Designing an antibody Fv against an L7Ae-like protein

The surface covered by this antibody combines strands, loops and the flanks of helices. Aromatic and aliphatic side chains lie among arginines and acidic residues, and some loop backbone is open to hydrogen bonding. It belongs to a 50S ribosomal protein L7Ae-like protein from Oscillospiraceae. Nothing here was measured experimentally: the structures and binding effects are all computational predictions.

Target sequence: MEDTHSLHPRVTGLRQTQKAVAKGLAARVYLACDADPALTEPLAQLCRQAGIPVEQGITMSRLGQACRIDVGCAAAAELKPQ

Starting Fv: VH: EVQLVESGGGLVQPGGSLRLSCAASGFDVRYRSMHWVRQAPGKGLEWVASILTYFDLISYADSVKGRFTISADTSKNTAYLQMNSLRAEDTAVYYCARGQAGALAYWGQGTLVTVSS VL: DIQMTQSPSSLSASVGDRVTITCRASQSIIYNLAWYQQKPGKAPKLLIYSASYLQSGVPSRFSGSRSGTDFTLTISSLQPEDFATYYCQQNNFDSSTFGQGTKVEIK

Predicted starting complex, target first:
């Protein structure tokens, strides 16, 4: 779900974030520190390899709240302009 | 390139207040986590507070909750630490740092706060 | 809160020695661990992020590894400029914690 108060478009959720990273569309990525590492570690490795900035250390609950979704959020990405 | 410059430290009596500033350049403080870390003389590092303005997230160490307030002014590209009800144990060098990849990649040179009668 | 137990608190070593420093997290932090070097009167300098990734400009003699909740910083061949205090940090936004520090001194 996109955050309408952001200056840049955003994707939320692990699948959408993984797709954005794989397509070179992600400007930065946020990962939850309490998400299942089997789900987040492959994405973190892709971001490191691609030089994409990653902020880690917020919980799934706080990231979900920040993205204004009803559930916890394991990952989110801010997209590159256009 | 990336620079962080702290200011506002000084000598203050117990119960007093100080406001520290961290002027940032080379990046936009809205999109990066900003942190205050302190170090008492001869002691280790202690995290104090963090802000990530993009998500409206703020957190504090238990030792400063209710007394310290972290904030950012994105128009001035500056983070702040308002310190109230200061105690002798708050005496430390206060560092501003910027997060990157889950770590504090950039640090200022620190500003000394001395709380003494 | 997550506690970081760093050991040893100090060590003496000679130039050329292999040095290891450990941190243990009180609970899983996955890879959310950084290592810092600090010299007297200076700000800390990031060495290793995400447990094992070298920060730009850091010599390759520094390396980091993880085994569960145990993390190790290794200096493969100690140089004169490596005598300093080293800290680990877990990077939880809500409650970040540093280890107590390890002072590496010349023997």
């Amino acid at each position: 779900m996109e955050d309408t108060h952001s200056l840049h478009p955003r994707v939320t959720g692990l699948r959408q974030t993984q797709k954005a990273v794989a397509k070179g569309l992600a400007a930065r990525v946020y990962l939850a520190c309490d998400a299942d590492p089997a789900l987040t570690e492959p994405l973190a490795q892709l971001c490191r390899q691609a030089g994409i900035p990653v902020e880690q250390g917020i919980t799934m609950s706080r990231l979900g709240q920040a993205c204004r979704i009803d559930v916890g959020c394991a990952a989110a990405a801010e997209l590159k302009p256009q | 390139e990336v620079q962080l410059v702290e200011s506002g430290g000084g000598l203050v009596q117990p119960g007093g207040s100080l406001r520290l500033s961290c002027a940032a350049s080379g990046f936009d403080v809205r999109y990066r986590s900003m942190h205050w870390v302190r170090q008492a003389p001869g002691k280790g590092l202690e995290w104090v507070a963090s802000i990530l303005t993009y998500f409206d997230l703020i957190s504090y160490a238990d030792s400063v909750k209710g007394r310290f307030t972290i904030s950012a002014d994105t128009s001035k590209n500056t983070a702040y630490l308002q310190m109230n009800s200061l105690r002798a144990e708050d005496t430390a060098v206060y560092y501003c740092a910027r997060g990157q990849a889950g770590a504090l990649a950039y640090w200022g040179q620190g500003t000394l706060v001395t709380v003494s009668s | 809160d997550i506690q970081m137990t760093q050991s040893p608190s100090s060590l003496s070593a000679s130039v050329g020695d292999r040095v290891t420093i450990t941190c243990r997290a009180s609970q899983s932090i996955i890879y959310n661990l950084a290592w810092y070097q600090q010299k007297p009167g200076k700000a800390p300098k990031l060495l290793i992020y995400s447990a094992s990734y070298l920060q730009s400009g850091v010599p390759s003699r520094f390396s980091g590894s993880r085994s569960g909740t145990d993390f190790t910083l290794t200096i493969s061949s100690l140089q004169p400029e490596d005598f300093a205090t080293y800290y680990c940090q877990q990077n939880n936004f809500d409650s970040s914690t540093f280890g107590q520090g390890t002072k590496v001194e010349i023997k």

Antibody residues are marked HC for the heavy chain or LC for the light chain, and residues without a chain label belong to the target. Numbering runs sequentially along each chain and follows no antibody scheme. Each trial was compared with the baseline, the best design up to that point.

1. HC S59Y, in CDR-H2, made predicted binding much weaker. The serine had no consistent contact with the target, and the tyrosine variant could not be placed reliably. A bulky ring may be hard to accommodate here, but the contacts did not reveal a cause. The starting design remained the baseline.

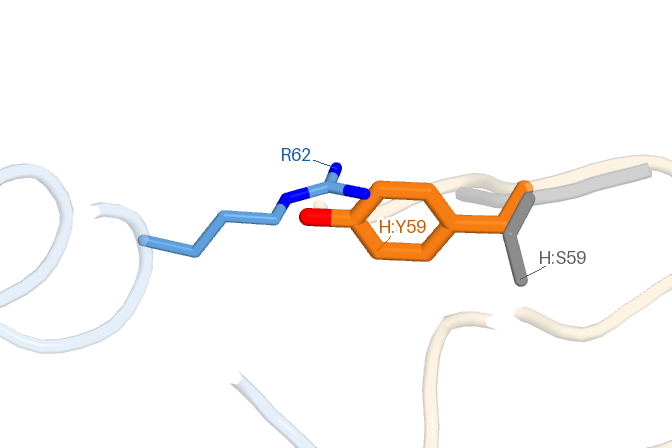
HC S59Y overlaid on the baseline pose near target R62, with the old side chain in gray, the new one in orange and target residues in blue. These views use one predicted model apiece and draw its polar contacts as dashes; the text follows the consensus of the predictions, so the two can differ.

2. HC R30G/L52S, spanning CDR-H1 and CDR-H2, was computed to be highly unfavorable and was dropped. HC R30 had only grazed L7, whereas HC L52 had rested against the ring of Y30. The variant's binding mode was uncertain. Replacing leucine with a small polar residue plausibly removed useful hydrophobic cover, though the glycine could also have contributed by loosening its loop.

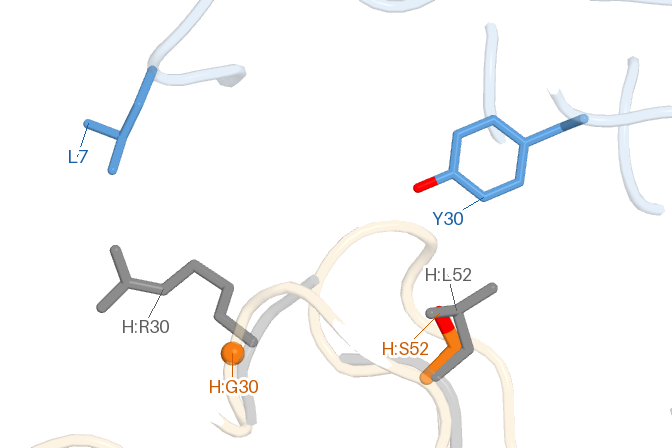
HC R30G/L52S overlaid on the baseline pose, with target L7 and Y30.

3. HC S33G/G102F was predicted to be strongly deleterious. HC S33 in CDR-H1 had hydrogen bonded to E55, and HC G102 in CDR-H3 had lightly touched V54 and Q56. No dependable complex emerged for the variant. Losing the hydroxyl, crowding the target loop with a ring, or both could account for this. Neither substitution was kept.

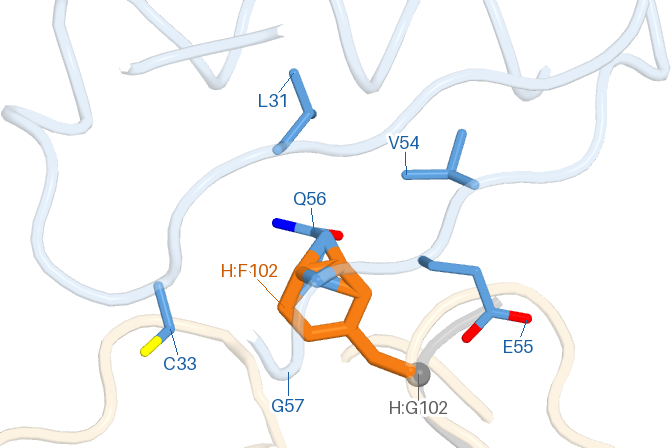
HC G102F beside target C33, V54, E55, Q56 and G57.

4. HC R30K with LC S50Y/F93L left predicted binding about the same, so the baseline stood. The lysine lost the arginine's faint contact with L7. In CDR-L2, LC Y50 skimmed P37, E41 and Q56, where serine had skimmed R48 and Q56. In CDR-L3, LC F93 had packed against G57 and I58 and shared a backbone hydrogen bond with G57, which the leucine merely brushed. Gains elsewhere may have compensated: HC L52 reached I58, HC S59 hydrogen bonded to R62, and LC I30 met D34.

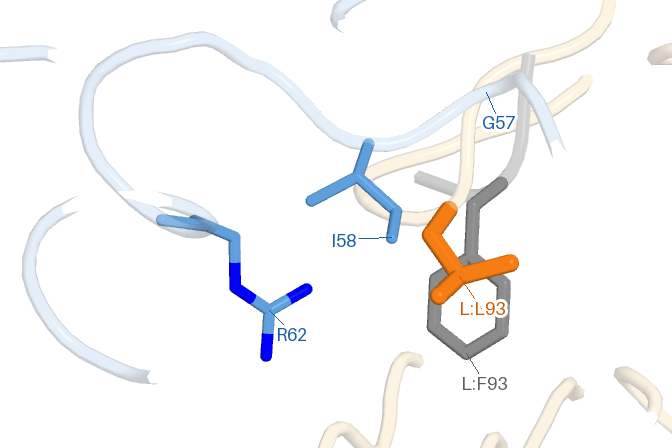
LC F93L with target G57, I58 and R62.

5. With HC L52W and LC N92R, predicted binding was far weaker, and the pair was discarded. The leucine had lain against Y30, while the CDR-L3 asparagine had made only glancing contact with C33 and G57. The variant had no trustworthy placement. Both a smaller and a larger residue at HC 52 had now fared badly, suggesting a snug fit for leucine, but each had come with another substitution.

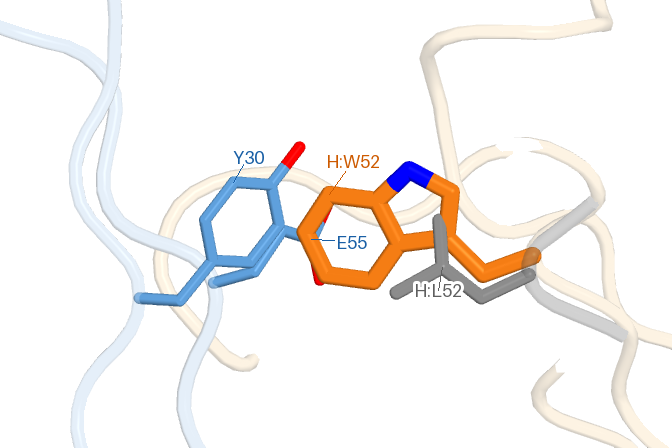
HC L52W overlaid on the baseline pose near target Y30 and E55.

6. HC Y54F with LC Y31Q was predicted to be beneficial and became the new baseline. In CDR-H2, phenylalanine gave up the tyrosine's hydrogen bond to R10 but preserved its packing against R10, Y30 and E78, implying that the hydroxyl was dispensable. In CDR-L1, glutamine turned a marginal contact with E41 into a hydrogen bond, a natural pairing of amide and carboxylate. Nearby, LC I30 gained contact with D34, and LC N32 hydrogen bonded to the C33 backbone. The benefit could not be assigned to either substitution alone.

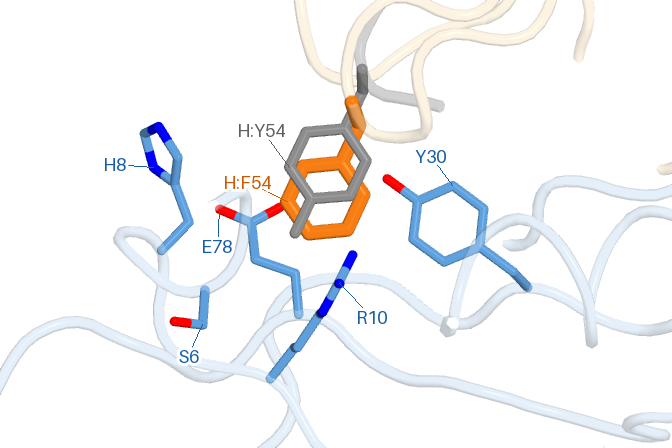
HC Y54F among target H8, R10, Y30 and E78.

7. HC L57V was computed to be unfavorable and was not retained. This CDR-H2 leucine had packed against I58, but valine only grazed I58 and R62. HC R32 also lost its contact with P53. Valine is hydrophobic too, so the likely problem was reach: it is shorter and branches closer to the backbone.

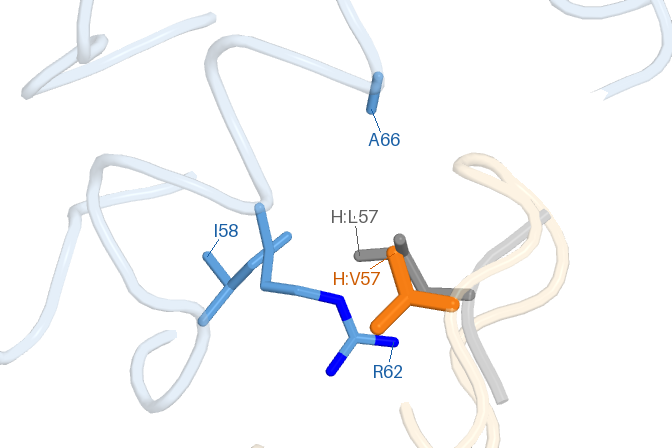
HC L57V facing target I58, R62 and A66.

8. HC R32G/F55L with LC F93M gave weaker predicted binding, leaving the baseline in place. HC R32 in CDR-H1 had packed against P53 while sitting near the like-charged R28, and glycine offered only a faint touch on E55. HC F55 in CDR-H2 had covered Y30, L63, A66 and C67, of which leucine retained Y30 and A66. LC M93 preserved the backbone bond to G57 and packed against G57 and I58. The lost heavy-chain packing therefore seemed the likelier cause.

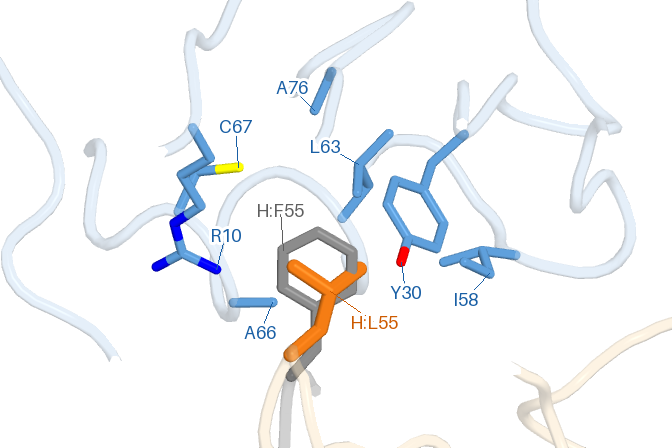
HC F55L at the target patch that includes Y30, L63, A66 and C67.

9. HC S33K was predicted to be damaging and was set aside. Serine had hydrogen bonded to E55 through both its backbone and its side chain. Lysine kept the backbone bond, lay along E55 without forming a salt bridge, and reached the backbone of G57. Meanwhile, LC F93 lost its own bond to G57 and its packing against I58. New contacts from HC L57 and HC S59 to R62, and from LC D94 to T59, apparently did not make up for this. A short hydroxyl seemed to suit E55 better than a long, oppositely charged side chain.

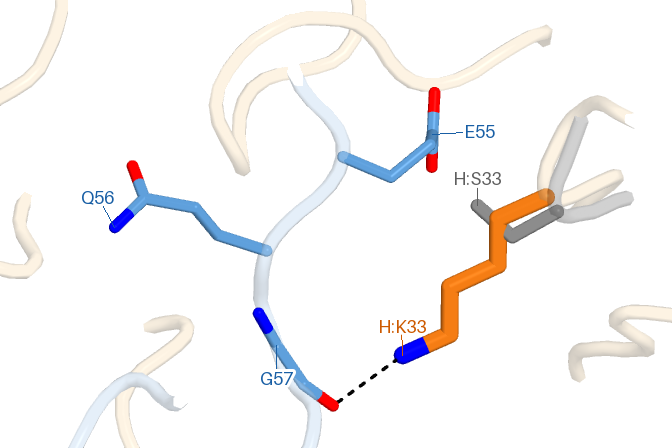
HC S33K alongside target E55, Q56 and G57.

10. HC Y31G, in CDR-H1, made predicted binding stronger and was carried forward. Tyrosine had hydrogen bonded to H8 and packed against H8, R28 and E78. With the ring gone, the glycine backbone hydrogen bonded to R28 and Y30. Its neighbors found salt bridges, HC R30 with E78 and HC R32 with E55, although HC R30 also approached the positive R28 and HC R32 left P53. Despite its own contacts, the tyrosine had probably kept the loop from settling into a better position.

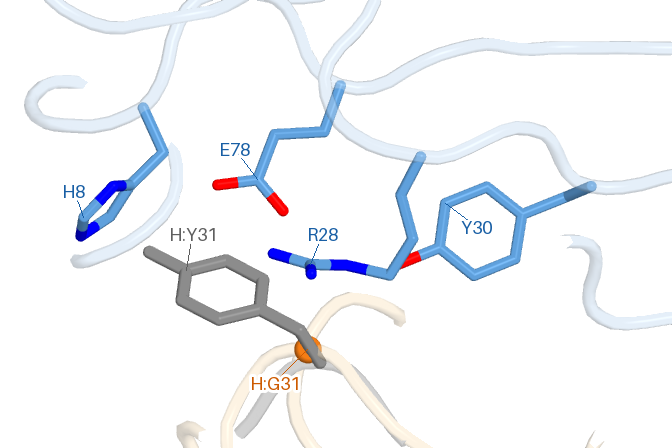
HC Y31G with target H8, R28, Y30 and E78.

11. HC A101E/G102Q with LC Y53R was computed to be favorable, and all three entered the baseline. In CDR-H3, HC E101 kept alanine's backbone bond to V54, packed against that residue, and added a backbone bond to Q56 and a salt bridge to R48. HC Q102 packed against Q56 in place of glycine's backbone bond. In CDR-L2, LC R53 lay against R48 as tyrosine had, but lost a hydrogen bond to E41 and brought like charges together. LC N32 also let go of C33. The closer engagement of CDR-H3 was a plausible source of the gain, though the trial did not isolate it.

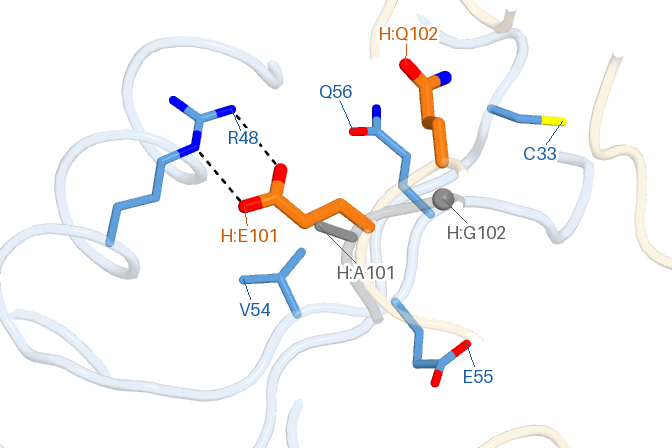
HC A101E/G102Q near target R48, V54, E55 and Q56.

12. For HC F54S/G99S with LC I30L, predicted binding was weaker, and the baseline was unchanged. HC S54 hydrogen bonded to Y30 but gave up the ring's packing against R10, Y30 and E78, along with a backbone bond to R10. HC S99 in CDR-H3 turned a slight contact with E55 into a hydrogen bond, and LC L30 covered D34 and P37 as isoleucine had. Elsewhere, HC F55 gained R10 and I58, LC N32 regained C33, and HC R30 lost a bond to H8. The missing aromatic surface most likely outweighed the gains.

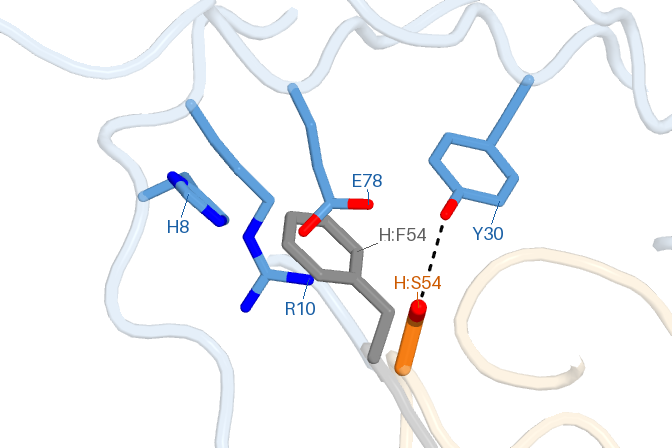
HC F54S with target H8, R10, Y30 and E78.

13. HC E101D was predicted to be neutral, and glutamate stayed. The shorter aspartate preserved the backbone bonds to V54 and Q56 but lost the R48 salt bridge and the packing against V54. The salt bridge from HC R32 to E55 also disappeared. This suggested that neither ion pair was essential and that the backbone pairing might matter more.

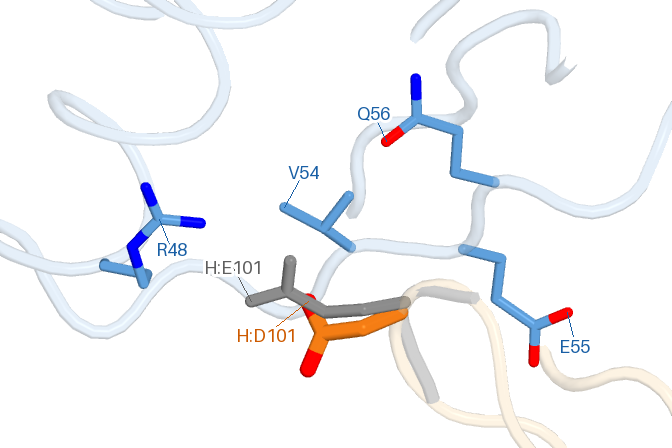
HC E101D beside target R48, V54, E55 and Q56.

14. HC S33D/F54E with LC N92T was predicted to be severely damaging and was rejected. HC S33 had bonded to E55, HC F54 had covered R10, Y30 and E78, and LC N92 had just brushed G57 and T59. The variant could not be positioned with any certainty. Repulsion was a reasonable suspect, since the new carboxylates replaced residues that faced E55 and E78, and the loss of the ring may have compounded it.

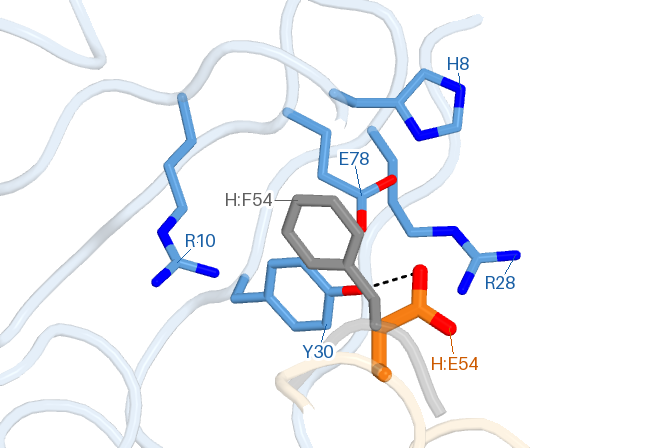
HC F54E near target R10, R28, Y30 and E78.

15. HC F55W/G99D with LC R53P was computed to be very unfavorable and went no further. Tryptophan retained phenylalanine's contacts and extended them to R10, T12 and A76. However, HC D99 put a negative charge near E55, which glycine had only grazed, and LC P53 lost the packing against R48. HC Q102 gained contact with G57, but HC E101 lost its backbone bonds to V54 and Q56 and its packing against V54. Repulsion may have displaced CDR-H3, so the result did not establish whether tryptophan itself was harmful.

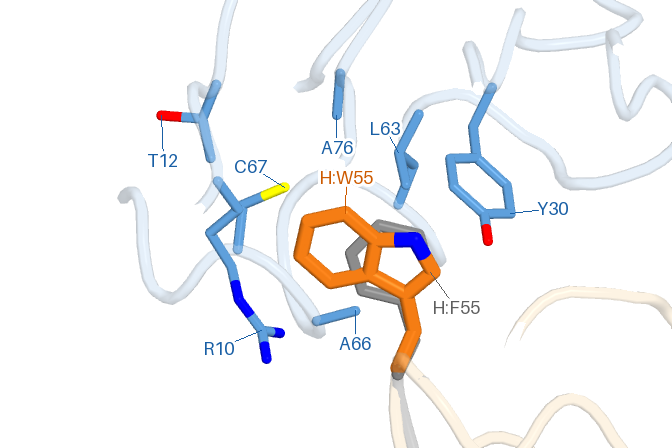
HC F55W among target R10, T12, Y30, L63, A66, C67 and A76.

16. LC D94N, in CDR-L3, was predicted to be tolerated, with no clear gain, and was not adopted. Asparagine still packed against R62 and replaced aspartate's salt bridge with a hydrogen bond. HC S59 also bonded to R62, HC Q102 bonded to Q56, and LC N32 touched C33. With these adjustments, a neutral polar partner appeared sufficient for R62.

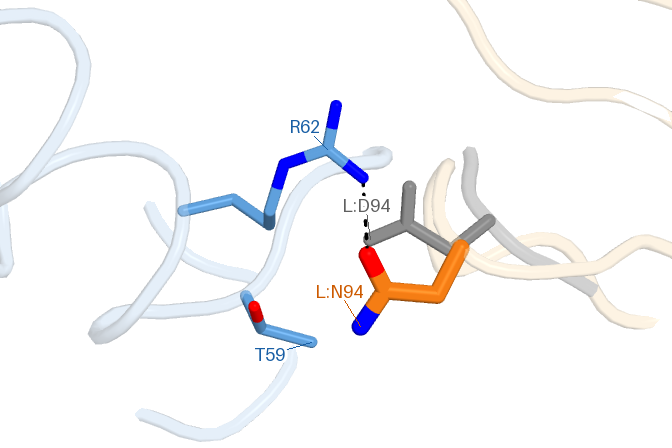
LC D94N next to target T59 and R62.

The best design overall came from trial 11 and carried HC Y31G/Y54F/A101E/G102Q and LC Y31Q/Y53R. Its predicted binding was much stronger than that of the start, and its interface was modelled with confidence. In this complex, LC Q31 rested against P37 and no longer showed its earlier bond to E41.

Final Fv: VH: EVQLVESGGGLVQPGGSLRLSCAASGFDVRGRSMHWVRQAPGKGLEWVASILTFFDLISYADSVKGRFTISADTSKNTAYLQMNSLRAEDTAVYYCARGQEQALAYWGQGTLVTVSS VL: DIQMTQSPSSLSASVGDRVTITCRASQSIIQNLAWYQQKPGKAPKLLIYSASRLQSGVPSRFSGSRSGTDFTLTISSLQPEDFATYYCQQNNFDSSTFGQGTKVEIK

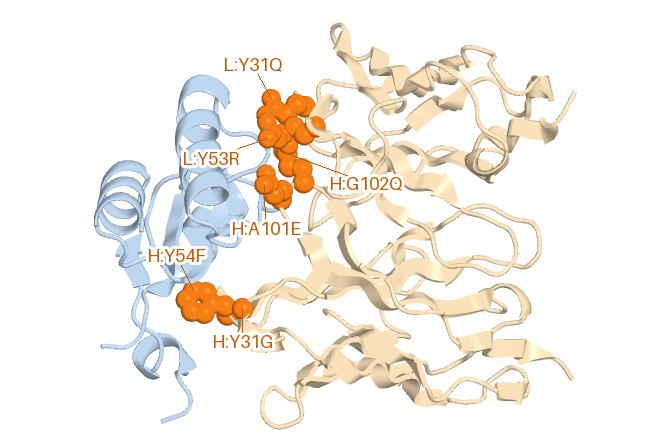
The whole final complex, with the target in pale blue, the binder in pale orange and side chains that differ from the start as orange spheres.

Against this target, the predictions favor a hydrophobic CDR-H2: leucine at HC 52 against Y30, an aromatic ring at HC 54 over R10, Y30 and E78, phenylalanine at HC 55 reaching L63, A66 and C67, and leucine at HC 57 against I58. Smaller residues at these positions accompanied weaker predicted binding, although only HC L57V was tested alone.

The loop from V54 to G57 appears to want backbone partners, supplied by HC 101 and LC 93, and a small hydroxyl at HC 33 for E55. Glycine is favored over tyrosine at HC 31, probably because it lets the CDR-H1 backbone and the flanking arginines engage. Salt bridges to R48 and R62 appear optional, as aspartate served at HC 101 and asparagine at LC 94. The predictions argue against lysine at HC 33 and tyrosine at HC 59 and, on evidence from combined substitutions, against acidic residues at HC 33, 54 or 99, where they would face the target's glutamates.